How does a small protein grip a surface that mixes greasy side chains, charged groups and the backbone of a strand? Nonpolar atoms need burying, while polar ones need partners to replace the water they lose. That is the problem posed by our target, a bacterial phosphoribosyltransferase domain-containing protein.

Target sequence: MLTDDKVSLSFTEISRRLRALQLPPADHVVGIGRGGIVPAAMLAHQLGLPMTVLSLNYRDDANQPRYEAPQRLAPLPDLPAGARLLLVDDVSVTGRTLDAAKALLPGHVITTVVLKGKGDHVLFPEVPECVLWPWRPELASQLG

Our 79-residue minibinder starts as: QLYFKSFSKENLKIVLETLKAFKKHFKDELKKNGGFDYDDFDDFDFDFDEDDEEKISKKIAKMLEKMLDFLEKLIYLNQ

Every structure and outcome here is computed, not measured. Each round makes swaps in the template, meaning the best binder so far, and is judged against it.

Q: True or false: L2Q with L64Q strengthens predicted binding.

A: False; it gets much weaker. Binder Leu2, in the opening loop, grazes target Ala41, Ala44 and His45, and Leu64, in helix 2, grazes Ala41. With glutamines, no reliable pose emerges. Polar amides may suit this patch poorly, though either swap could be responsible.

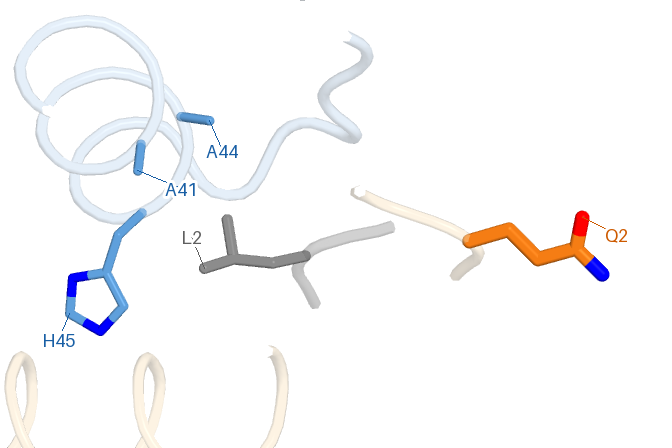
L2Q, laid onto the earlier pose, near target Ala41, Ala44 and His45, with the old side chain gray, the new one orange and target residues blue. Here and below, any dashes link polar atoms that lie close in one sampled model; the text counts only contacts that most of the models share.

Q: Is V15W with E72T expected to enhance or reduce affinity?

A: Expected to reduce it. Binder Val15, in helix 1, brushes target Ile37. Glu72, in helix 2, hydrogen-bonds to target Ser15 and Gln46 and forms a salt bridge with Arg19. The variant cannot be placed confidently, and both added bulk and lost charge are suspects.

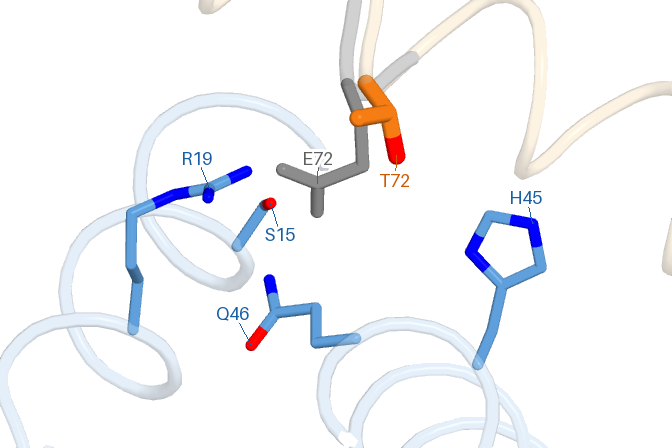
E72T with target Ser15, Arg19, His45 and Gln46.

Q: Does the I75V variant retain less predicted affinity than the template?

A: No, it holds more, and becomes the template. In helix 2, isoleucine rests on target Thr12 and Ser15; valine keeps only Thr12. The pose shifts: binder Phe7 and Asn11 lose some packing, while Phe4, Thr18 and Phe22 gain target Met51, Ile37 and Val38, respectively. Removing one carbon may let the binder settle differently.

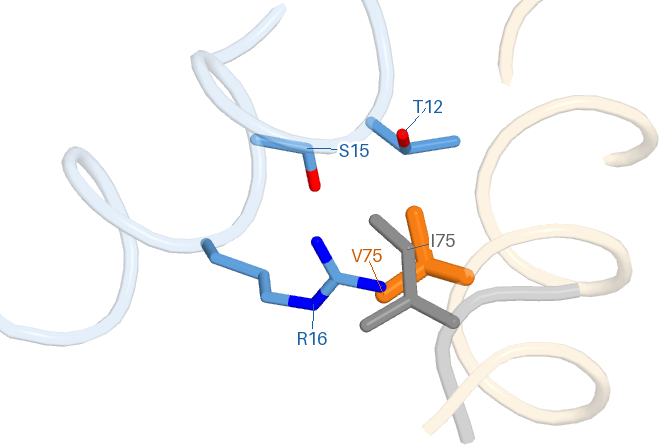
I75V with target Thr12, Ser15 and Arg16.

Q: Does T18W impair modelled binding?

A: Yes, it is impaired. Helix 1 trades threonine's contact with target Ile37 for tryptophan's with Val38 and Trp135. The pose moves, and binder Phe22 and His25 lose those same two partners, respectively. The large ring seems to displace its neighbours.

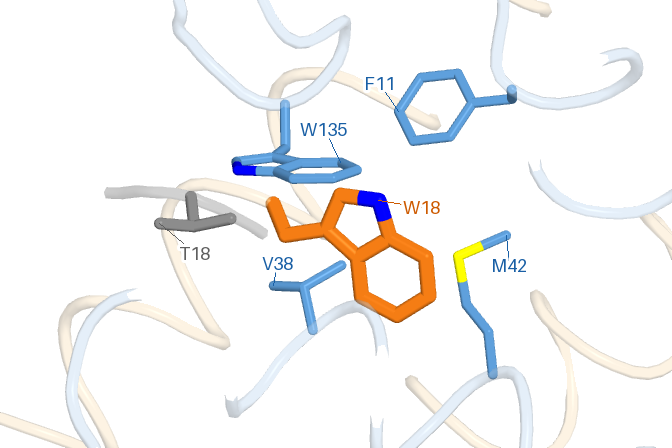
T18W, with the old binder laid onto the new pose, near target Phe11, Val38, Met42 and Trp135.

Q: True or false: L19N strengthens predicted binding.

A: False; it weakens sharply. Binder Leu19, in helix 1, only skims target Ile37, and asparagine makes no lasting contact. So small a contact cannot explain the loss; perhaps leucine supports the binder's own fold.

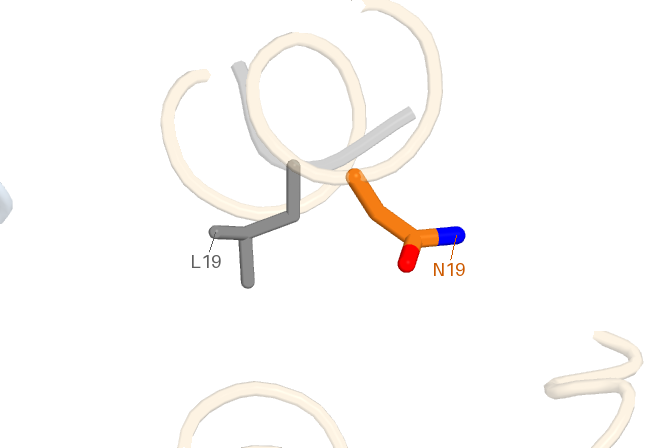
L19N, with the old binder laid onto the new pose and no target residue close enough to draw.

Q: Should we expect L19M with F22L to enhance or reduce affinity?

A: To reduce it. Methionine loses the light touch on target Ile37. One turn along, Phe22 spans target Phe11 and Val38, whereas leucine reaches only Phe11. Binder His25 also leaves target Trp135 and Pro137. The smaller side chain may underfill this patch, but methionine could share the blame.

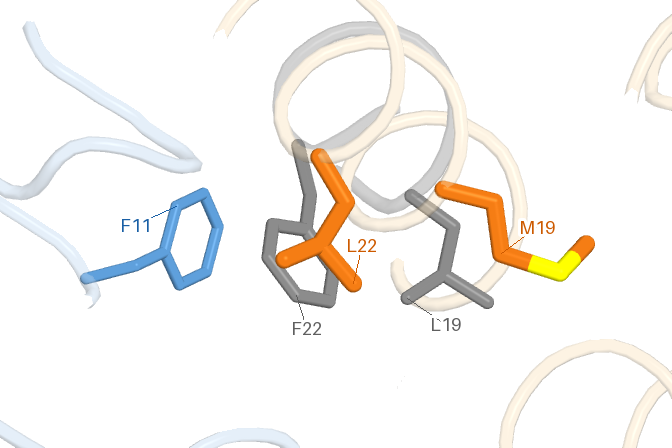
F22L and L19M, with the old binder laid onto the new pose, near target Phe11.

Q: Does the L68M variant retain less computed affinity?

A: Yes, it retains less. Both side chains pack from helix 2 onto target Ala41, Met42 and His45, and contacts elsewhere come and go without clearly explaining the drop. Branched leucine may fit more snugly than flexible methionine.

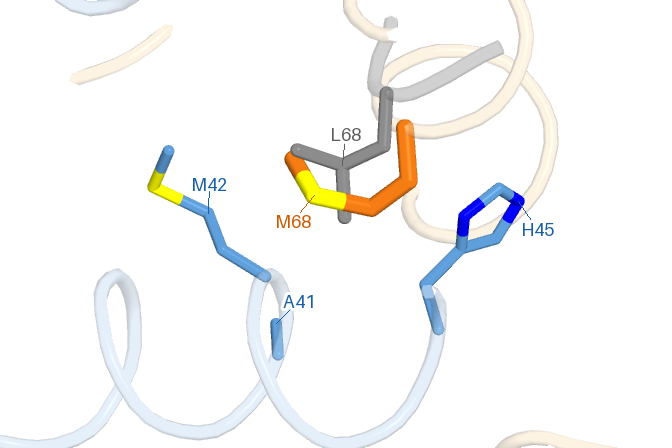
L68M with target Ala41, Met42 and His45.

Q: Does Q1F with E72L impair predicted binding?

A: Yes, severely. Binder Gln1 has no steady partner, and phenylalanine merely grazes target Leu49. Leu72 packs on target His45 and Gln46 but gives up glutamate's bonds to Ser15 and Arg19. The pose shifts, and binder Glu10 gains a salt bridge to target Arg34. That apparently cannot compensate, although neither swap is tested alone.

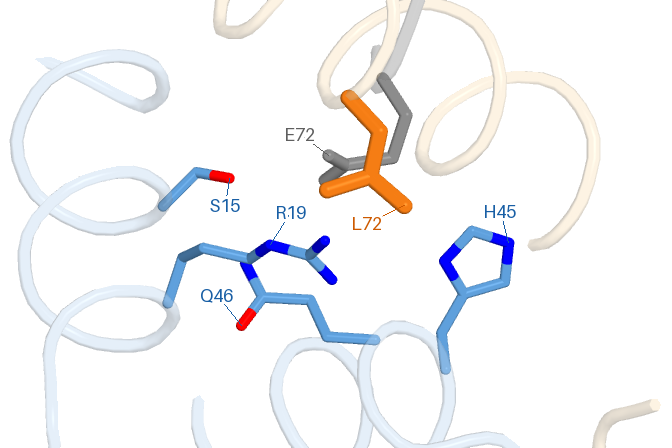
E72L with target Ser15, Arg19, His45 and Gln46.

Q: True or false: E29I with E72P strengthens modelled binding.

A: False; it is far weaker, with no trustworthy pose. Binder Glu29, in helix 1, packs on target Ser10 and Phe11 and hydrogen-bonds to the latter's backbone, which isoleucine's side chain cannot do. Proline removes the charge facing target Arg19 and may also distort helix 2.

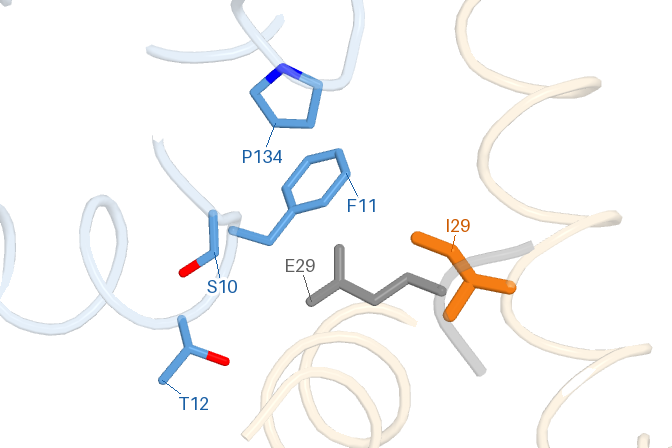
E29I with target Ser10, Phe11, Thr12 and Pro134.

Q: Is K5R with V75K expected to enhance or reduce affinity?

A: Expected to reduce it greatly, leaving the pose uncertain. Binder Lys5, in the opening loop, lies on target Thr52 and Pro77 and hydrogen-bonds to Thr52 and the Asp78 backbone. Arginine keeps the charge but changes its shape. Lysine at 75 puts a long, charged chain where valine meets target Thr12. Either could be the trouble.

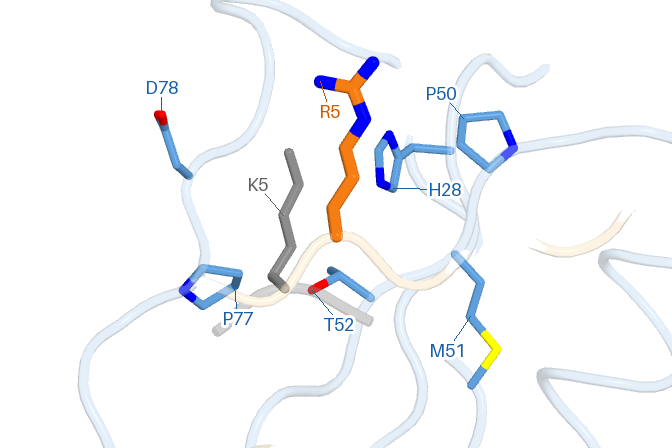
K5R with target His28, Pro50, Met51, Thr52, Pro77 and Asp78.

Q: Does the variant with F7A and E72D retain less predicted affinity?

A: No, it holds more, and both swaps enter the template. In the opening loop, alanine gives up phenylalanine's packing on target Val53. Asp72 keeps the Arg19 salt bridge and hydrogen-bonds to target His45 instead of Ser15. Unlike the earlier replacements, it preserves the negative charge, which probably matters, but we cannot divide the credit.

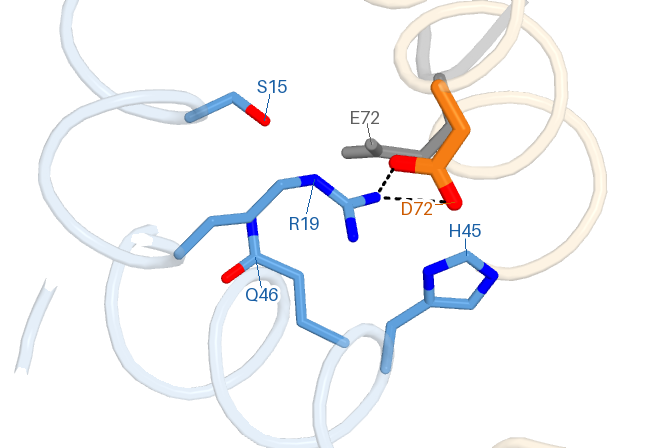
E72D with target Ser15, Arg19, His45 and Gln46.

Q: Does A7T with F26E impair computed binding?

A: Yes, it suffers. Thr7 adds a hydrogen bond to target Thr52 that alanine lacks. In helix 1, however, Phe26 packs on target Phe11, while glutamate only brushes Pro134. Binder His25 and Glu29 lose packing too. Replacing a ring with a charge beside aromatic residues plausibly costs more than the new bond returns.

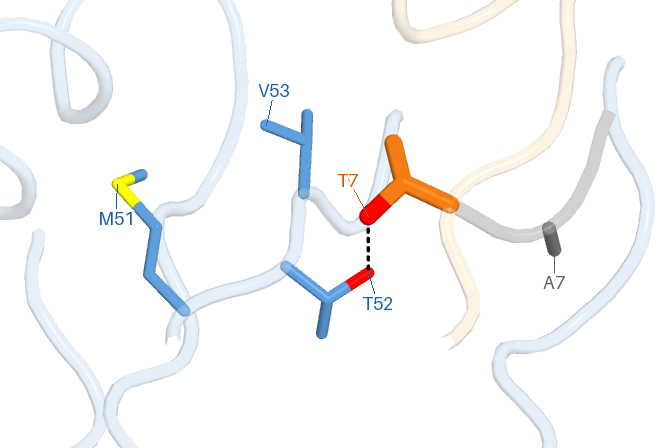
A7T, with the old binder laid onto the new pose, near target Met51, Thr52 and Val53.

Q: True or false: L19Q strengthens predicted binding.

A: False; it falls steeply. Leucine's light contacts with target Ile37 and Val38 vanish, and binder Leu2, Phe22 and Leu64 lose packing elsewhere. Both amides fare badly here, suggesting that this nonpolar side chain steadies the wider interface.

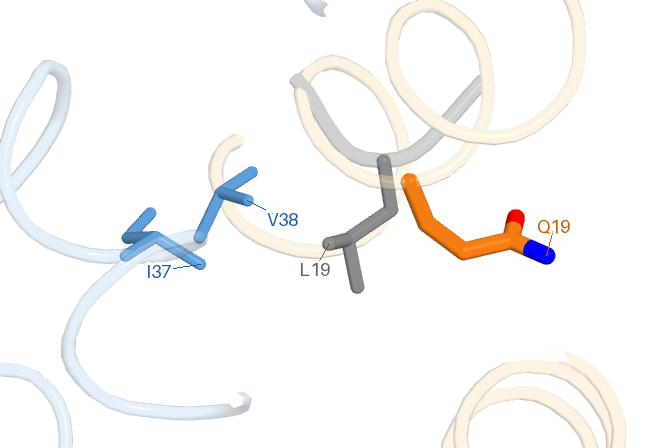
L19Q with target Ile37 and Val38.

Q: Is L2F with T18Q expected to enhance or reduce affinity?

A: Expected to enhance it, so both are carried forward. Phe2 keeps leucine's packing on target Ala44 and Met51 and adds His45. Gln18 keeps threonine's Ile37 contact and adds target Arg34. Binder Gln1 also gains a backbone hydrogen bond with target Gly48. Both swaps extend existing contacts, and either may drive the gain.

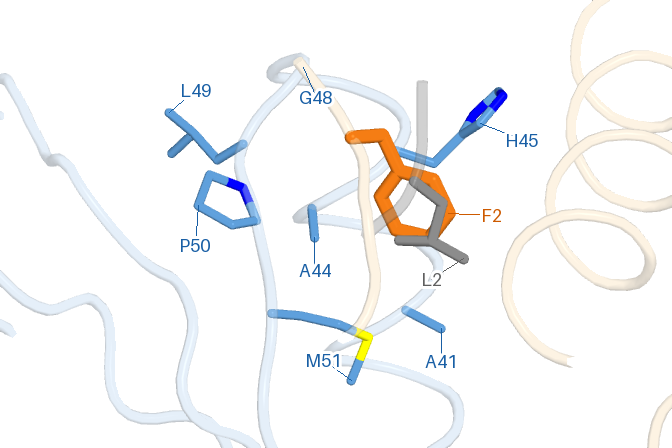
L2F with target Ala41, Ala44, His45, Gly48, Leu49, Pro50 and Met51.

Q: Does the S6A variant retain less modelled affinity?

A: No, it retains about the same, and the template stays. Both side chains just touch target Thr52 from the opening loop, though binder Asn11 loses target Ala74. The serine hydroxyl seems to contribute little.

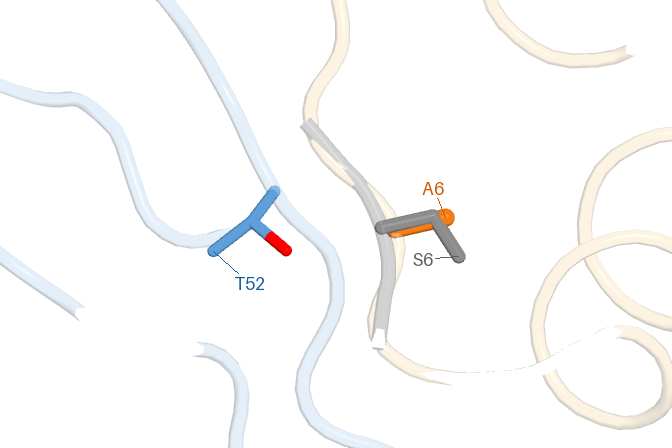
S6A with target Thr52.

Q: Does F41L with L68G impair predicted binding?

A: Yes, heavily, and no dependable pose remains. Binder Phe41, in a loop, has no steady target contact, though it could matter to the fold. Glycine removes the side chain covering target Ala41, Met42 and His45 and tends to loosen helices, making it the likelier culprit.

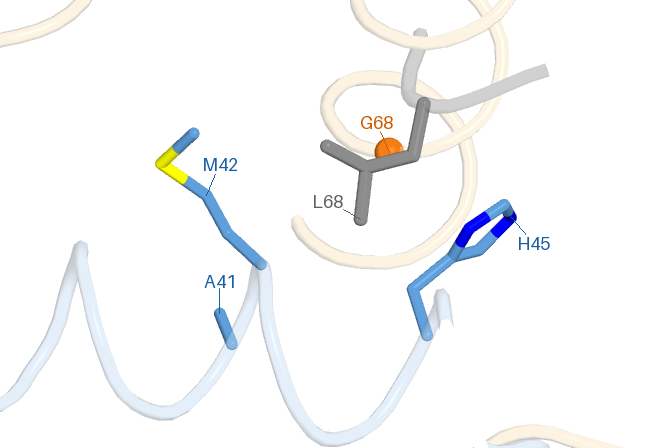
L68G with target Ala41, Met42 and His45.

Q: True or false: F4W with S8Q strengthens computed binding.

A: False; it gets much weaker. In the opening loop, tryptophan keeps phenylalanine's partners, target Met51 and Val53. Gln8 packs on target Pro75, which serine only grazes. Despite some gains elsewhere, binder Gln1, Asn11 and Phe22 lose target Gly48, Ala74 and Trp135, respectively. Extra bulk may unseat the loop, but the contacts do not settle why.

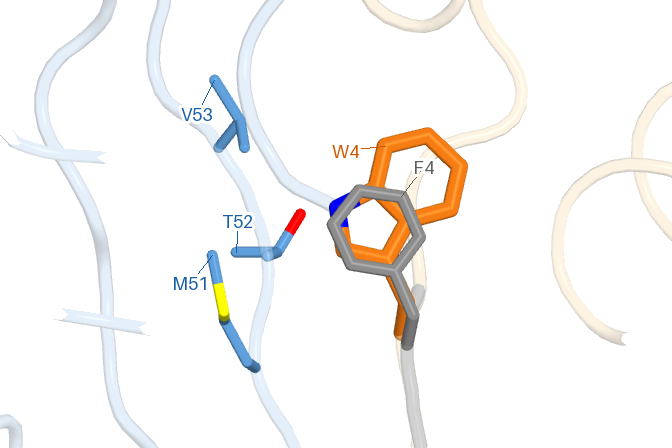
F4W with target Met51, Thr52 and Val53.

The best design carries I75V, F7A, E72D, L2F and T18Q. It has a confidently modelled interface and is predicted to bind far better than the start.

Final sequence: QFYFKSASKENLKIVLEQLKAFKKHFKDELKKNGGFDYDDFDDFDFDFDEDDEEKISKKIAKMLEKMLDFLDKLVYLNQ

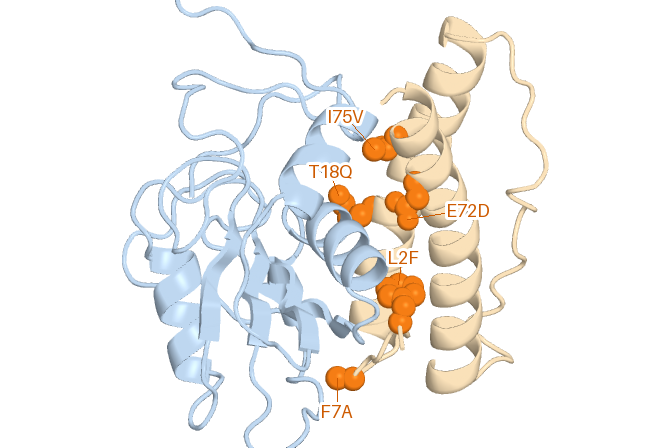
The final complex, with the target pale blue, the binder pale orange and side chains that differ from the start as orange spheres.

So what does this target want? The predictions favor an opening loop that hydrogen-bonds to the target backbone at Gly48 and Met51, with binder Phe2 and Phe4 covering target Ala44, His45, Met51 and Val53, and a small residue at 7.

On helix 1, they favor glutamine at 18 against target Arg34 and Ile37, leucine at 19, and phenylalanines at 22 and 26 against target Phe11. On helix 2, they favor leucine at 68 over target Ala41, Met42 and His45, an acid at 72 facing target Arg19, and compact valine at 75 against target Thr12.

The clearest things to avoid are amides at binder position 19, tryptophan at 18 and methionine at 68. Paired swaps warn, less directly, against removing the charge at 72 or making the nonpolar contacts polar.